Editing a nanobody against a DUF4926 protein

The target was a DUF4926 domain-containing protein from the Terrabacteria group, possibly just one domain of it: MMAVREKSTDRQGRPLTPGARVRVLAEQGNPEASVVRVLDDYEVVTVQFEKPTKVERMYKTSEVEVV

The starting nanobody, numbered sequentially rather than by an antibody scheme, was: EVQLVESGGGLVQPGGSLRLSCAASGRTSSIAIMAWFRQAPGQEREFVAGILWSEGGTLYADSVRGRFTNSRDNSKNTLYLQMNSLRAEDTAVYYCAARVRGRGGSAVSGNYYRYWGQGTLVTVSS

Predicted starting complex, target first:
């Protein structure tokens, strides 16, 4: 029996969706980024930072917080 | 079938650097995530760093973020772990692991990784 994966949530239990703004707790200064992809199967989220340059990075869903 | 072969382990002083390699062969197109795990004596195996094999996104454990860099060379099907600013606490056997597409589960849990290398020992000591 395959497990049904629940919708991914941030550190505080808030739903994570593409386009949402998040604070990245795993990075110094808790910079803000936009969610690009939520990989529910792996409990990770890809975000895009705008500054100093556009860059995508991946974090555990527990390492971000919806703003 | 996927085969994984690690290399690059050794003895290094605190503050030093080391680069691990993991060569993947076989049905590498089935790989969803490649990762490094490590196990120190008397400790449970722990996630170190992972990479989405096709997309390139990288995930790091808190204890190594900023010091270790995961990267890949797709032309050689090889995963690298650049380890800088090494500490005694980084001493462990480092394992390369691969997870195939299909069954879901946390990217940091070793239970979902089907293929494992033999391990390479990293010792950080004066």
């Amino acid at each position: 029996m395959m497990a049904v994966r629940e919708k991914s949530t941030d550190r505080q239990g808030r739903p994570l969706t593409p386009g949402a703004r998040v604070r990245v707790l795993a990075e110094q200064g808790n910079p803000e980024a936009s969610v690009v992809r939520v990989l529910d199967d792996y409990e990770v989220v890809t975000v895009q930072f705008e500054k100093p340059t556009k860059v995508e990075r991946m974090y555990k869903t527990s390492e971000v917080e919806v703003v | 079938e996927v085969q994984l072969v690690e290399s690059g382990g050794g003895l290094v002083q605190p503050g030093g650097s080391l680069r691990l390699s993991c060569a993947a062969s076989g049905r590498t197109s089935s790989i969803a995530i490649m990762a490094w795990f490590r196990q120190a004596p008397g400790q449970e195996r722990e996630f170190v760093a992972g990479i989405l094999w096709s997309e390139g996104g990288t995930l790091y454990a808190d204890s190594v973020r900023g010091r270790f860099t995961n990267s890949r060379d797709n032309s050689k099907n090889t995963l690298y772990l650049q380890m800088n600013s090494l500490r005694a606490e980084d001493t462990a056997v480092y394992y390369c692991a691969a997870r195939v597409r299909g069954r879901g589960g946390s990217a940091v849990s070793g239970n979902y990784y089907r293929y494992w290398g033999q391990g390479t020992l990293v010792t950080v000591s004066s």

All structures were computed, and every verdict on binding came from a prediction about the interface rather than a measurement.

The first mutant combined G57→S in CDR2 with A107→P in CDR3, and the modelled interface deteriorated. In the parent, G57 had grazed the target's M58, while A107 had made a backbone hydrogen bond with the target's Y42. The mutant could not be placed reliably. Proline lacks a backbone NH and may have disrupted that pairing, though the serine could also have contributed. The starting design remained the parent.

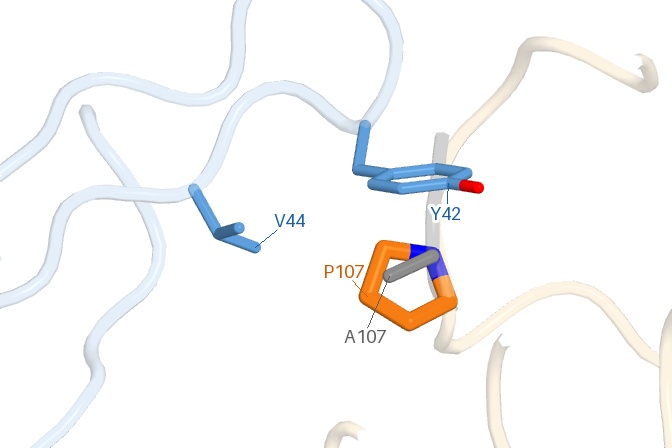
A107→P near target Y42 and V44, with the old side chain gray, the new one orange and target residues blue. In every panel, a dashed line is a polar contact in that particular model; the text goes by what most predictions agree on, which may be fewer bonds.

With R101→P and G104→R, both in CDR3, the modelled interface improved greatly. R101 had made no lasting contact, and proline only brushed the target's Y42. G104 had just grazed target R5 and D41, whereas arginine lay against E6, D40 and D41 and hydrogen-bonded to the backbones of E6 and D40. The binder's R99 also gained a hydrogen bond to the D41 backbone. Arginine plausibly suited this acidic patch despite the nearby positive R5, and proline may have stiffened the loop, but their effects were not separated. This mutant became the parent.

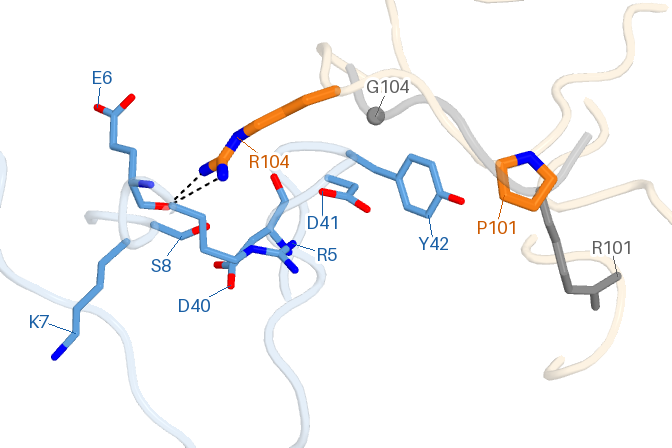
G104→R and R101→P with target R5, E6, D40, D41 and Y42.

G105→L, in CDR3, made the modelled interface deteriorate sharply. Leucine kept glycine's backbone hydrogen bond with target D41, and the binder's R104 gained one too. However, R104 stopped packing against D41, R99 lost its bond to that residue, and the binder's L59 came off target M58. The added side chain may have forced the loop to sit differently. The parent was kept.

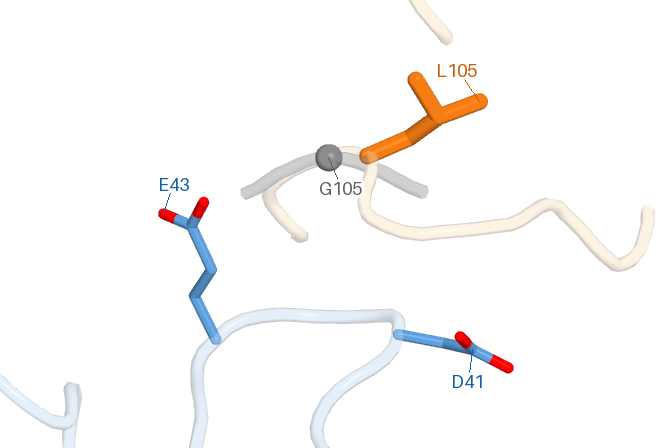
G105→L beside target D41 and E43.

The CDR3 pair R104→S and A107→I came next, and the modelled interface deteriorated. Serine touched and hydrogen-bonded to target D41 but lacked arginine's reach to E6 and D40. Isoleucine preserved the backbone bond with target Y42 and added contact with V44, while the neighbouring binder residue V108 lost target K60. The new contacts apparently did not make up for the old ones, and neither edit was kept.

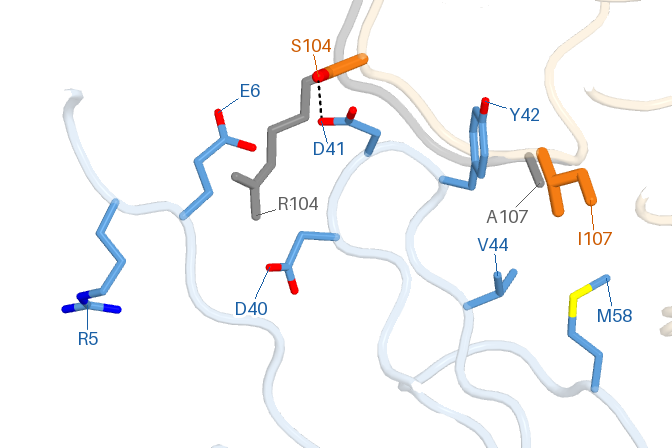
R104→S and A107→I with target E6, D40, D41, Y42 and V44.

A large deterioration of the modelled interface followed R99→M and P101→F in CDR3. Methionine still rested on target Y42 but lost arginine's hydrogen bond to the D41 backbone. Phenylalanine, despite its size, touched Y42 as lightly as proline had. The binder's R104 gained a salt bridge with target D41 and stopped packing against D40. Both edits were dropped.

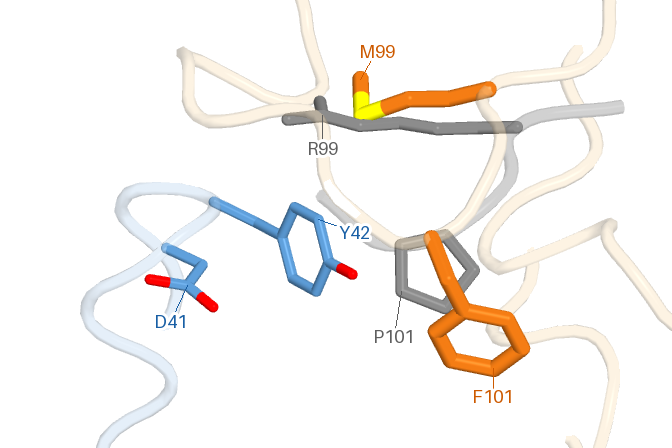
R99→M and P101→F near target D41 and Y42.

When R99→L was tried alone, the modelled interface deteriorated badly. Leucine kept the contact with target Y42 but could not hydrogen-bond to D41. The binder's A32 settled against Y42, while its R104 lost packing with target E6 and D40 and its R65 left target Y59. Hydrophobic contact was seemingly not enough at 99, where arginine also offered hydrogen bond donors and a positive charge near an acidic loop. The parent stayed.

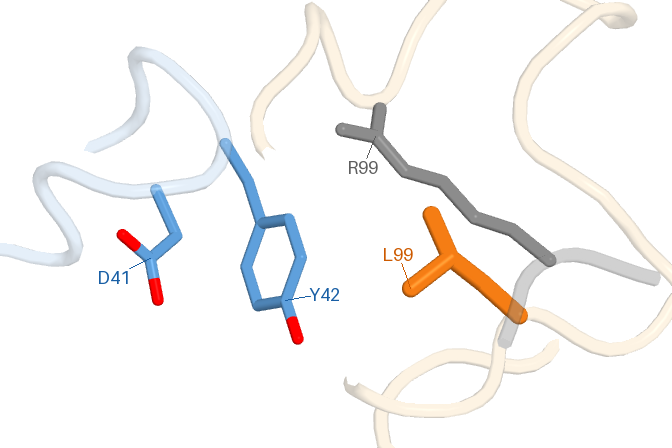
R99→L near target D41 and Y42.

Pairing R99→F with G105→D also made the modelled interface deteriorate greatly. No dependable pose emerged, so the new contacts were unknown. Both original residues had hydrogen-bonded to the backbone of target D41. The edits removed a positive charge and added a negative one beside acidic target residues, and either could have hurt. Neither was retained.

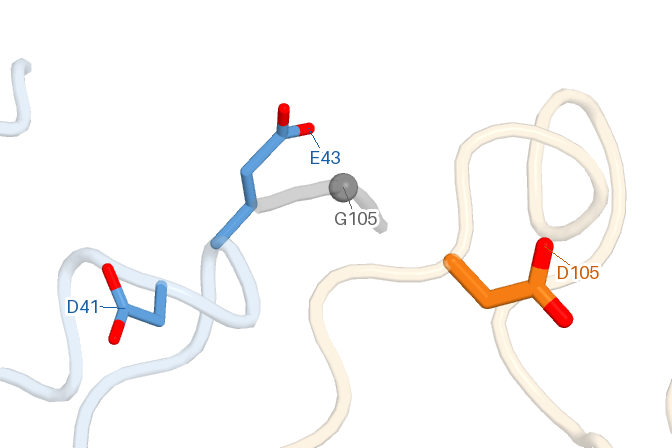
G105→D near target D41 and E43, with the mutant overlaid on the parent's pose.

For G105→E on its own, the result was a steep deterioration of the modelled interface. The backbone bond with target D41 survived, and the contacts did not explain the drop. Repulsion from target D41 and E43 was conceivable, but uncharged leucine had also fared poorly, which pointed to a need for glycine itself. The parent was unchanged.

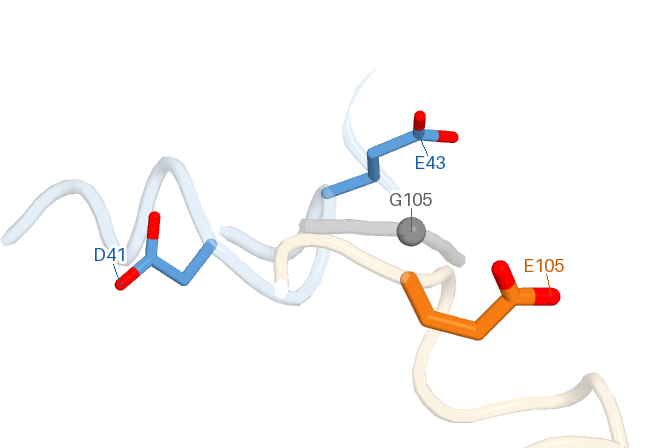
G105→E beside target D41 and E43.

R103→S, in CDR3, left the modelled interface essentially unchanged. Arginine and serine both made only glancing contact with target D41, so this side chain appeared to contribute little, unlike the arginine at 99. The parent kept R103.

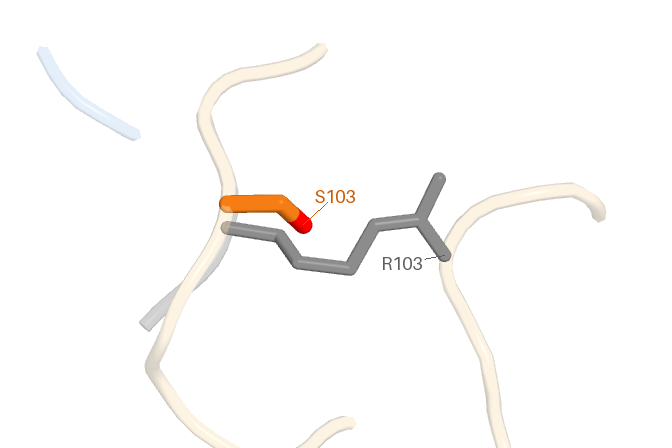
R103→S, with no target residue near enough to be drawn.

The next mutant carried I33→G in CDR1, L59→H in CDR2, and P101→V and R104→V in CDR3, and its modelled interface deteriorated severely. In the parent, I33 had rested on target Y42, with P101 brushing the same ring. L59 had covered target M58, Y59 and K60, and R104 had reached the acidic patch. With so many contacts disturbed and no reliable pose, no single edit could be blamed. All were discarded.

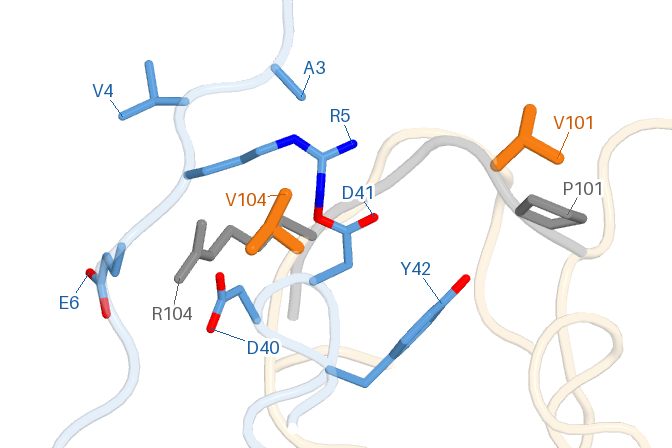
R104→V and P101→V with target R5, E6, D40, D41 and Y42.

Under the CDR2 edits L52→Y and L59→F, the modelled interface deteriorated by a wide margin. L52 had lain against target L39 and M58, and L59 against target M58, Y59 and K60. The prediction did not settle on a binding position. Rigid aromatic rings may have fitted poorly where the leucines had flanked the methionine. The parent stood.

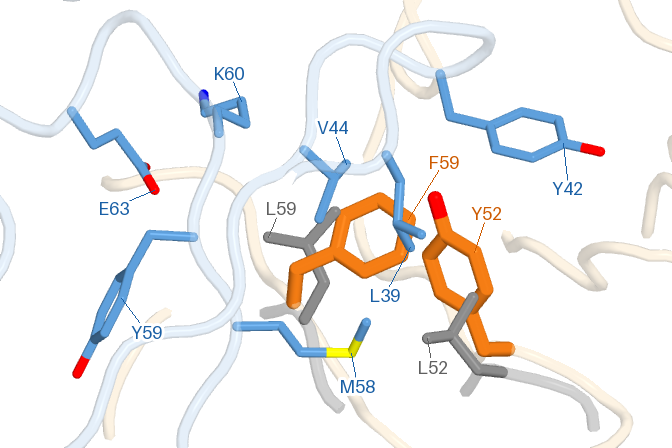
L52→Y and L59→F around target L39, M58, Y59 and K60.

T58→L with L59→V, again in CDR2, caused the modelled interface to deteriorate. Leucine at 58 only skimmed target M58, as threonine had. Valine held on to M58 but lost target Y59 and K60, and the binder's R99 lost its bond to target D41. Valine was probably too short for this surface, although it was not tested alone. Neither edit was carried forward.

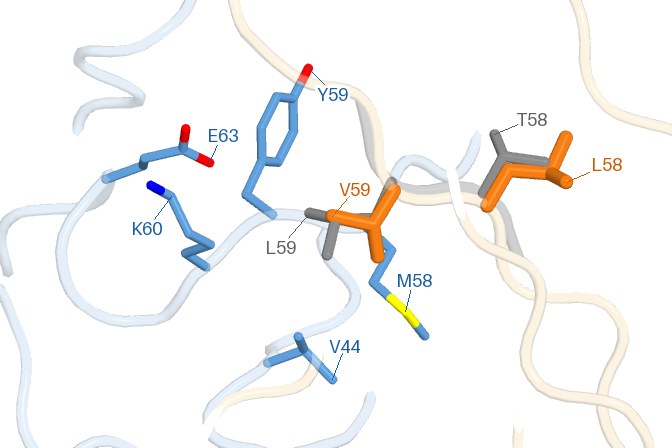
L59→V and T58→L beside target M58, Y59 and K60.

With G105→V, the modelled interface deteriorated heavily. Again the backbone bond with target D41 remained, and the contacts showed no cause. Leucine, glutamate and valine had now each been costly as single edits, suggesting that the loop needed glycine's small size or its freedom to adopt unusual backbone angles. G105 stayed.

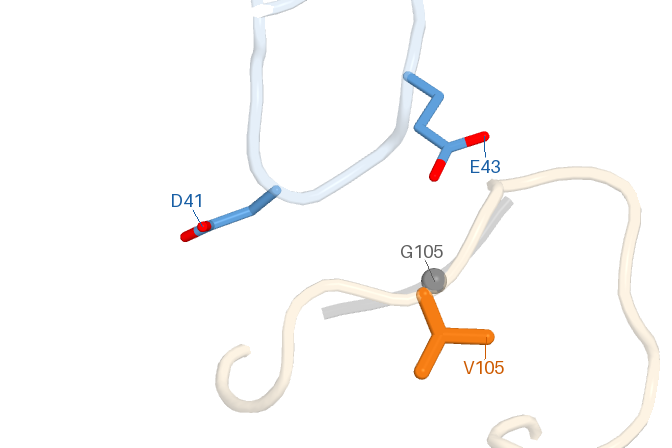
G105→V beside target D41 and E43.

Combining G57→H and L59→K in CDR2 with S106→Y and V108→P in CDR3 brought a major deterioration of the modelled interface. G57 had lightly touched target M58, and S106 target Y42 and E43, while L59 and V108 had both leaned on target K60. The mutant had no trustworthy pose. A lysine facing K60, the bulky rings and a backbone-restricting proline were all possible causes. The parent was retained.

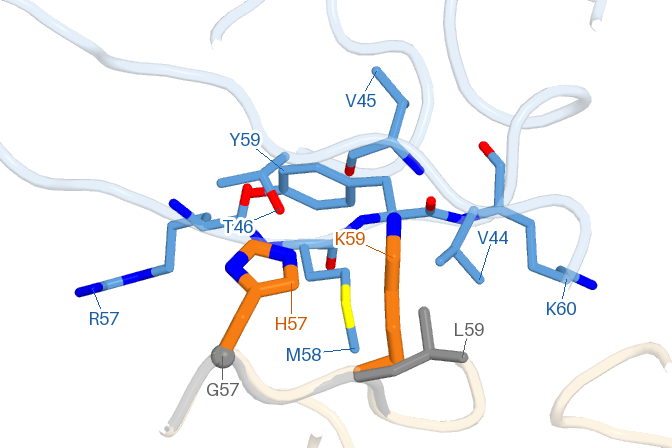
L59→K and G57→H near target T46, R57, M58, Y59 and K60, overlaid on the parent's pose.

A32→R in CDR1, L52→E and G57→V in CDR2, and S106→A in CDR3 together improved the modelled interface. Arginine turned a faint touch on target Y42 into real packing, and alanine did the same at target E43. Valine lay across target T46, E56, R57 and M58, where glycine had only grazed M58. Glutamate kept target M58 but lost L39. In the binder's framework, R65 traded target Y59 for a salt bridge with E27 and a hydrogen bond to the A26 backbone, while the binder's E55 lost its salt bridge with target R37. The added packing probably outweighed the losses, but no edit could be credited individually. This became the new parent.

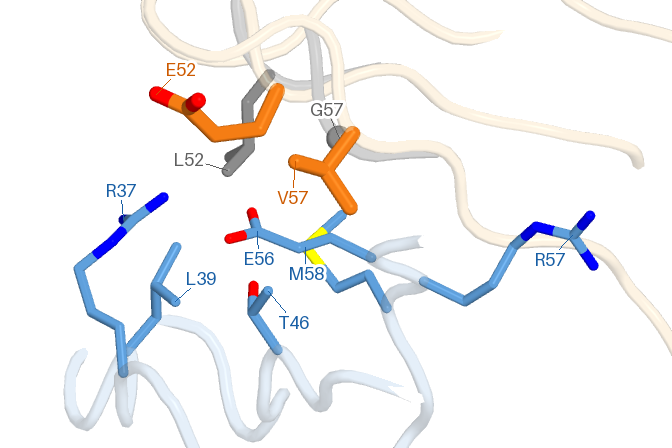
G57→V and L52→E with target R37, L39, T46, E56, R57 and M58.

On that parent, L59→Y made the modelled interface deteriorate drastically. Leucine had sat against target M58 and Y59, and with tyrosine the complex could no longer be placed with confidence. This single edit suggested that the site wanted leucine's particular shape, in line with the earlier mutants that had replaced it. L59 was kept.

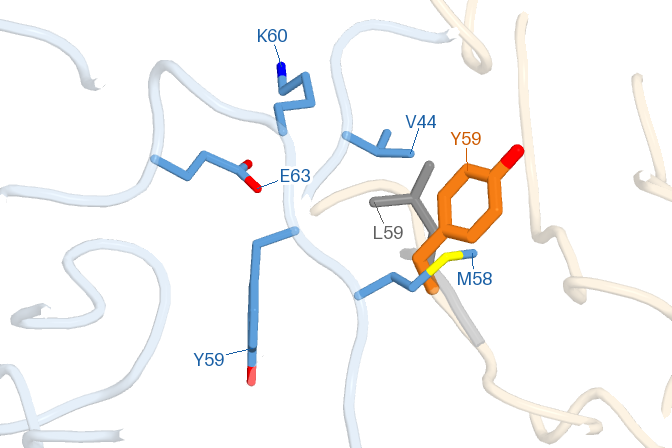
Binder L59→Y beside target V44, M58, Y59 and K60.

The modelled interface deteriorated strongly with A106→Y. Tyrosine extended alanine's contact with target E43 to V44 and K60. Elsewhere, though, the binder's R32 lost target Y42, its E52 lost M58 and its V57 lost T46. The large ring may have acted as a wedge, gaining local contact while lifting CDR1 and CDR2 away. The parent kept alanine.

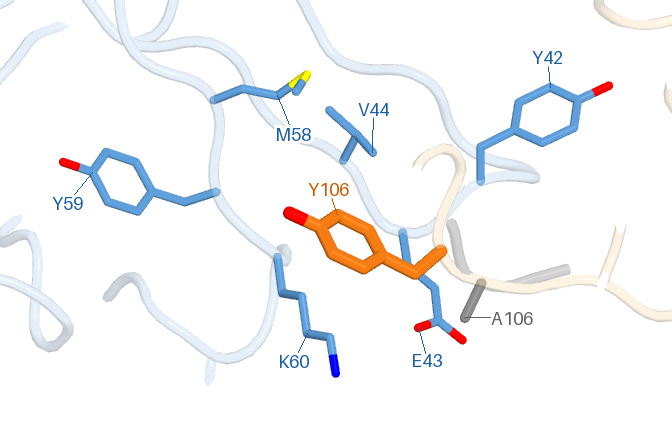
A106→Y with target Y42, E43, V44 and K60.

E52→L restored the original residue, and the modelled interface improved. Leucine packed against both target L39 and M58, where glutamate had reached only M58. The binder's E55 regained its salt bridge with target R37, although its R65 lost the bond to target A26. A nonpolar side chain likely suited this hydrophobic spot better, which implied that the earlier gain had come in spite of the glutamate. The edit was kept.

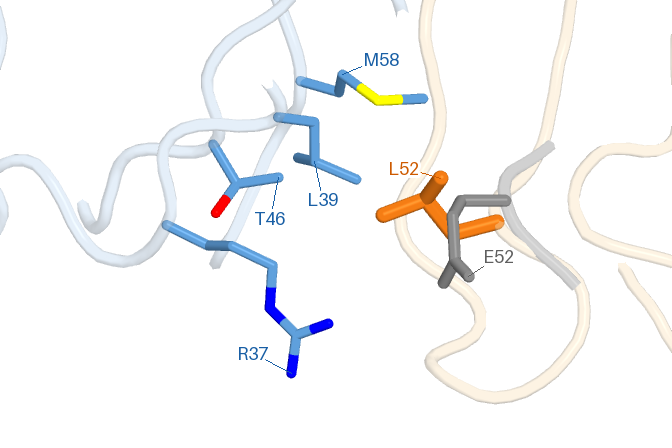
E52→L with target R37, L39, T46 and M58.

That mutant was the best overall, with a confidently modelled interface greatly improved over the start. It carried A32→R, G57→V, R101→P, G104→R and S106→A: EVQLVESGGGLVQPGGSLRLSCAASGRTSSIRIMAWFRQAPGQEREFVAGILWSEGVTLYADSVRGRFTNSRDNSKNTLYLQMNSLRAEDTAVYYCAARVPGRRGAAVSGNYYRYWGQGTLVTVSS

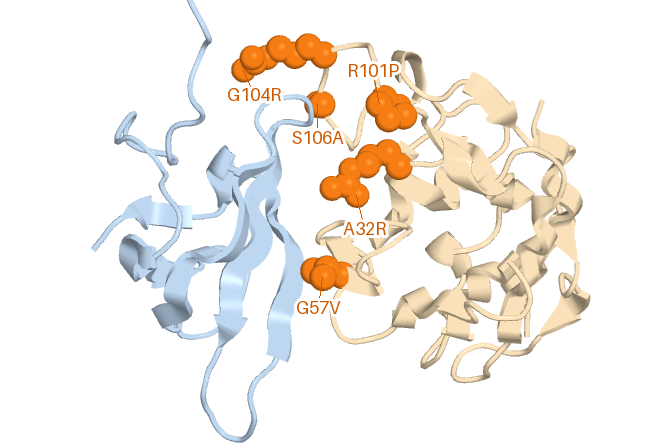
The final complex, with the target pale blue, the binder pale orange and side chains that differ from the start shown as orange spheres.

The predictions favored a binder whose CDR3 followed the target's D40 to E43 stretch, with backbone hydrogen bonds from G105 to target D41 and from A107 to target Y42. That meant glycine at 105 and a small residue at 106. They also favored arginine at 99 and 104 near the acidic residues, although R104 only ever changed alongside other edits and R99's bond to D41 was absent from the final model. The binder's R32, I33 and R99 surrounded target Y42, while position 103 tolerated serine.

Around target M58, the predictions favored medium-sized aliphatic side chains in CDR2: leucine at 52 and 59 and, less certainly, valine at 57, with the binder's T58 pairing backbone to backbone. At the edges, binder V108 rested on target K60, E55 formed a salt bridge with target R37, and R65 did so with target E27 and E63. The things to avoid, by these predictions, were a side chain at 105, a hydrophobic replacement at 99, glutamate at 52 and a bulky aromatic ring at 59 or 106.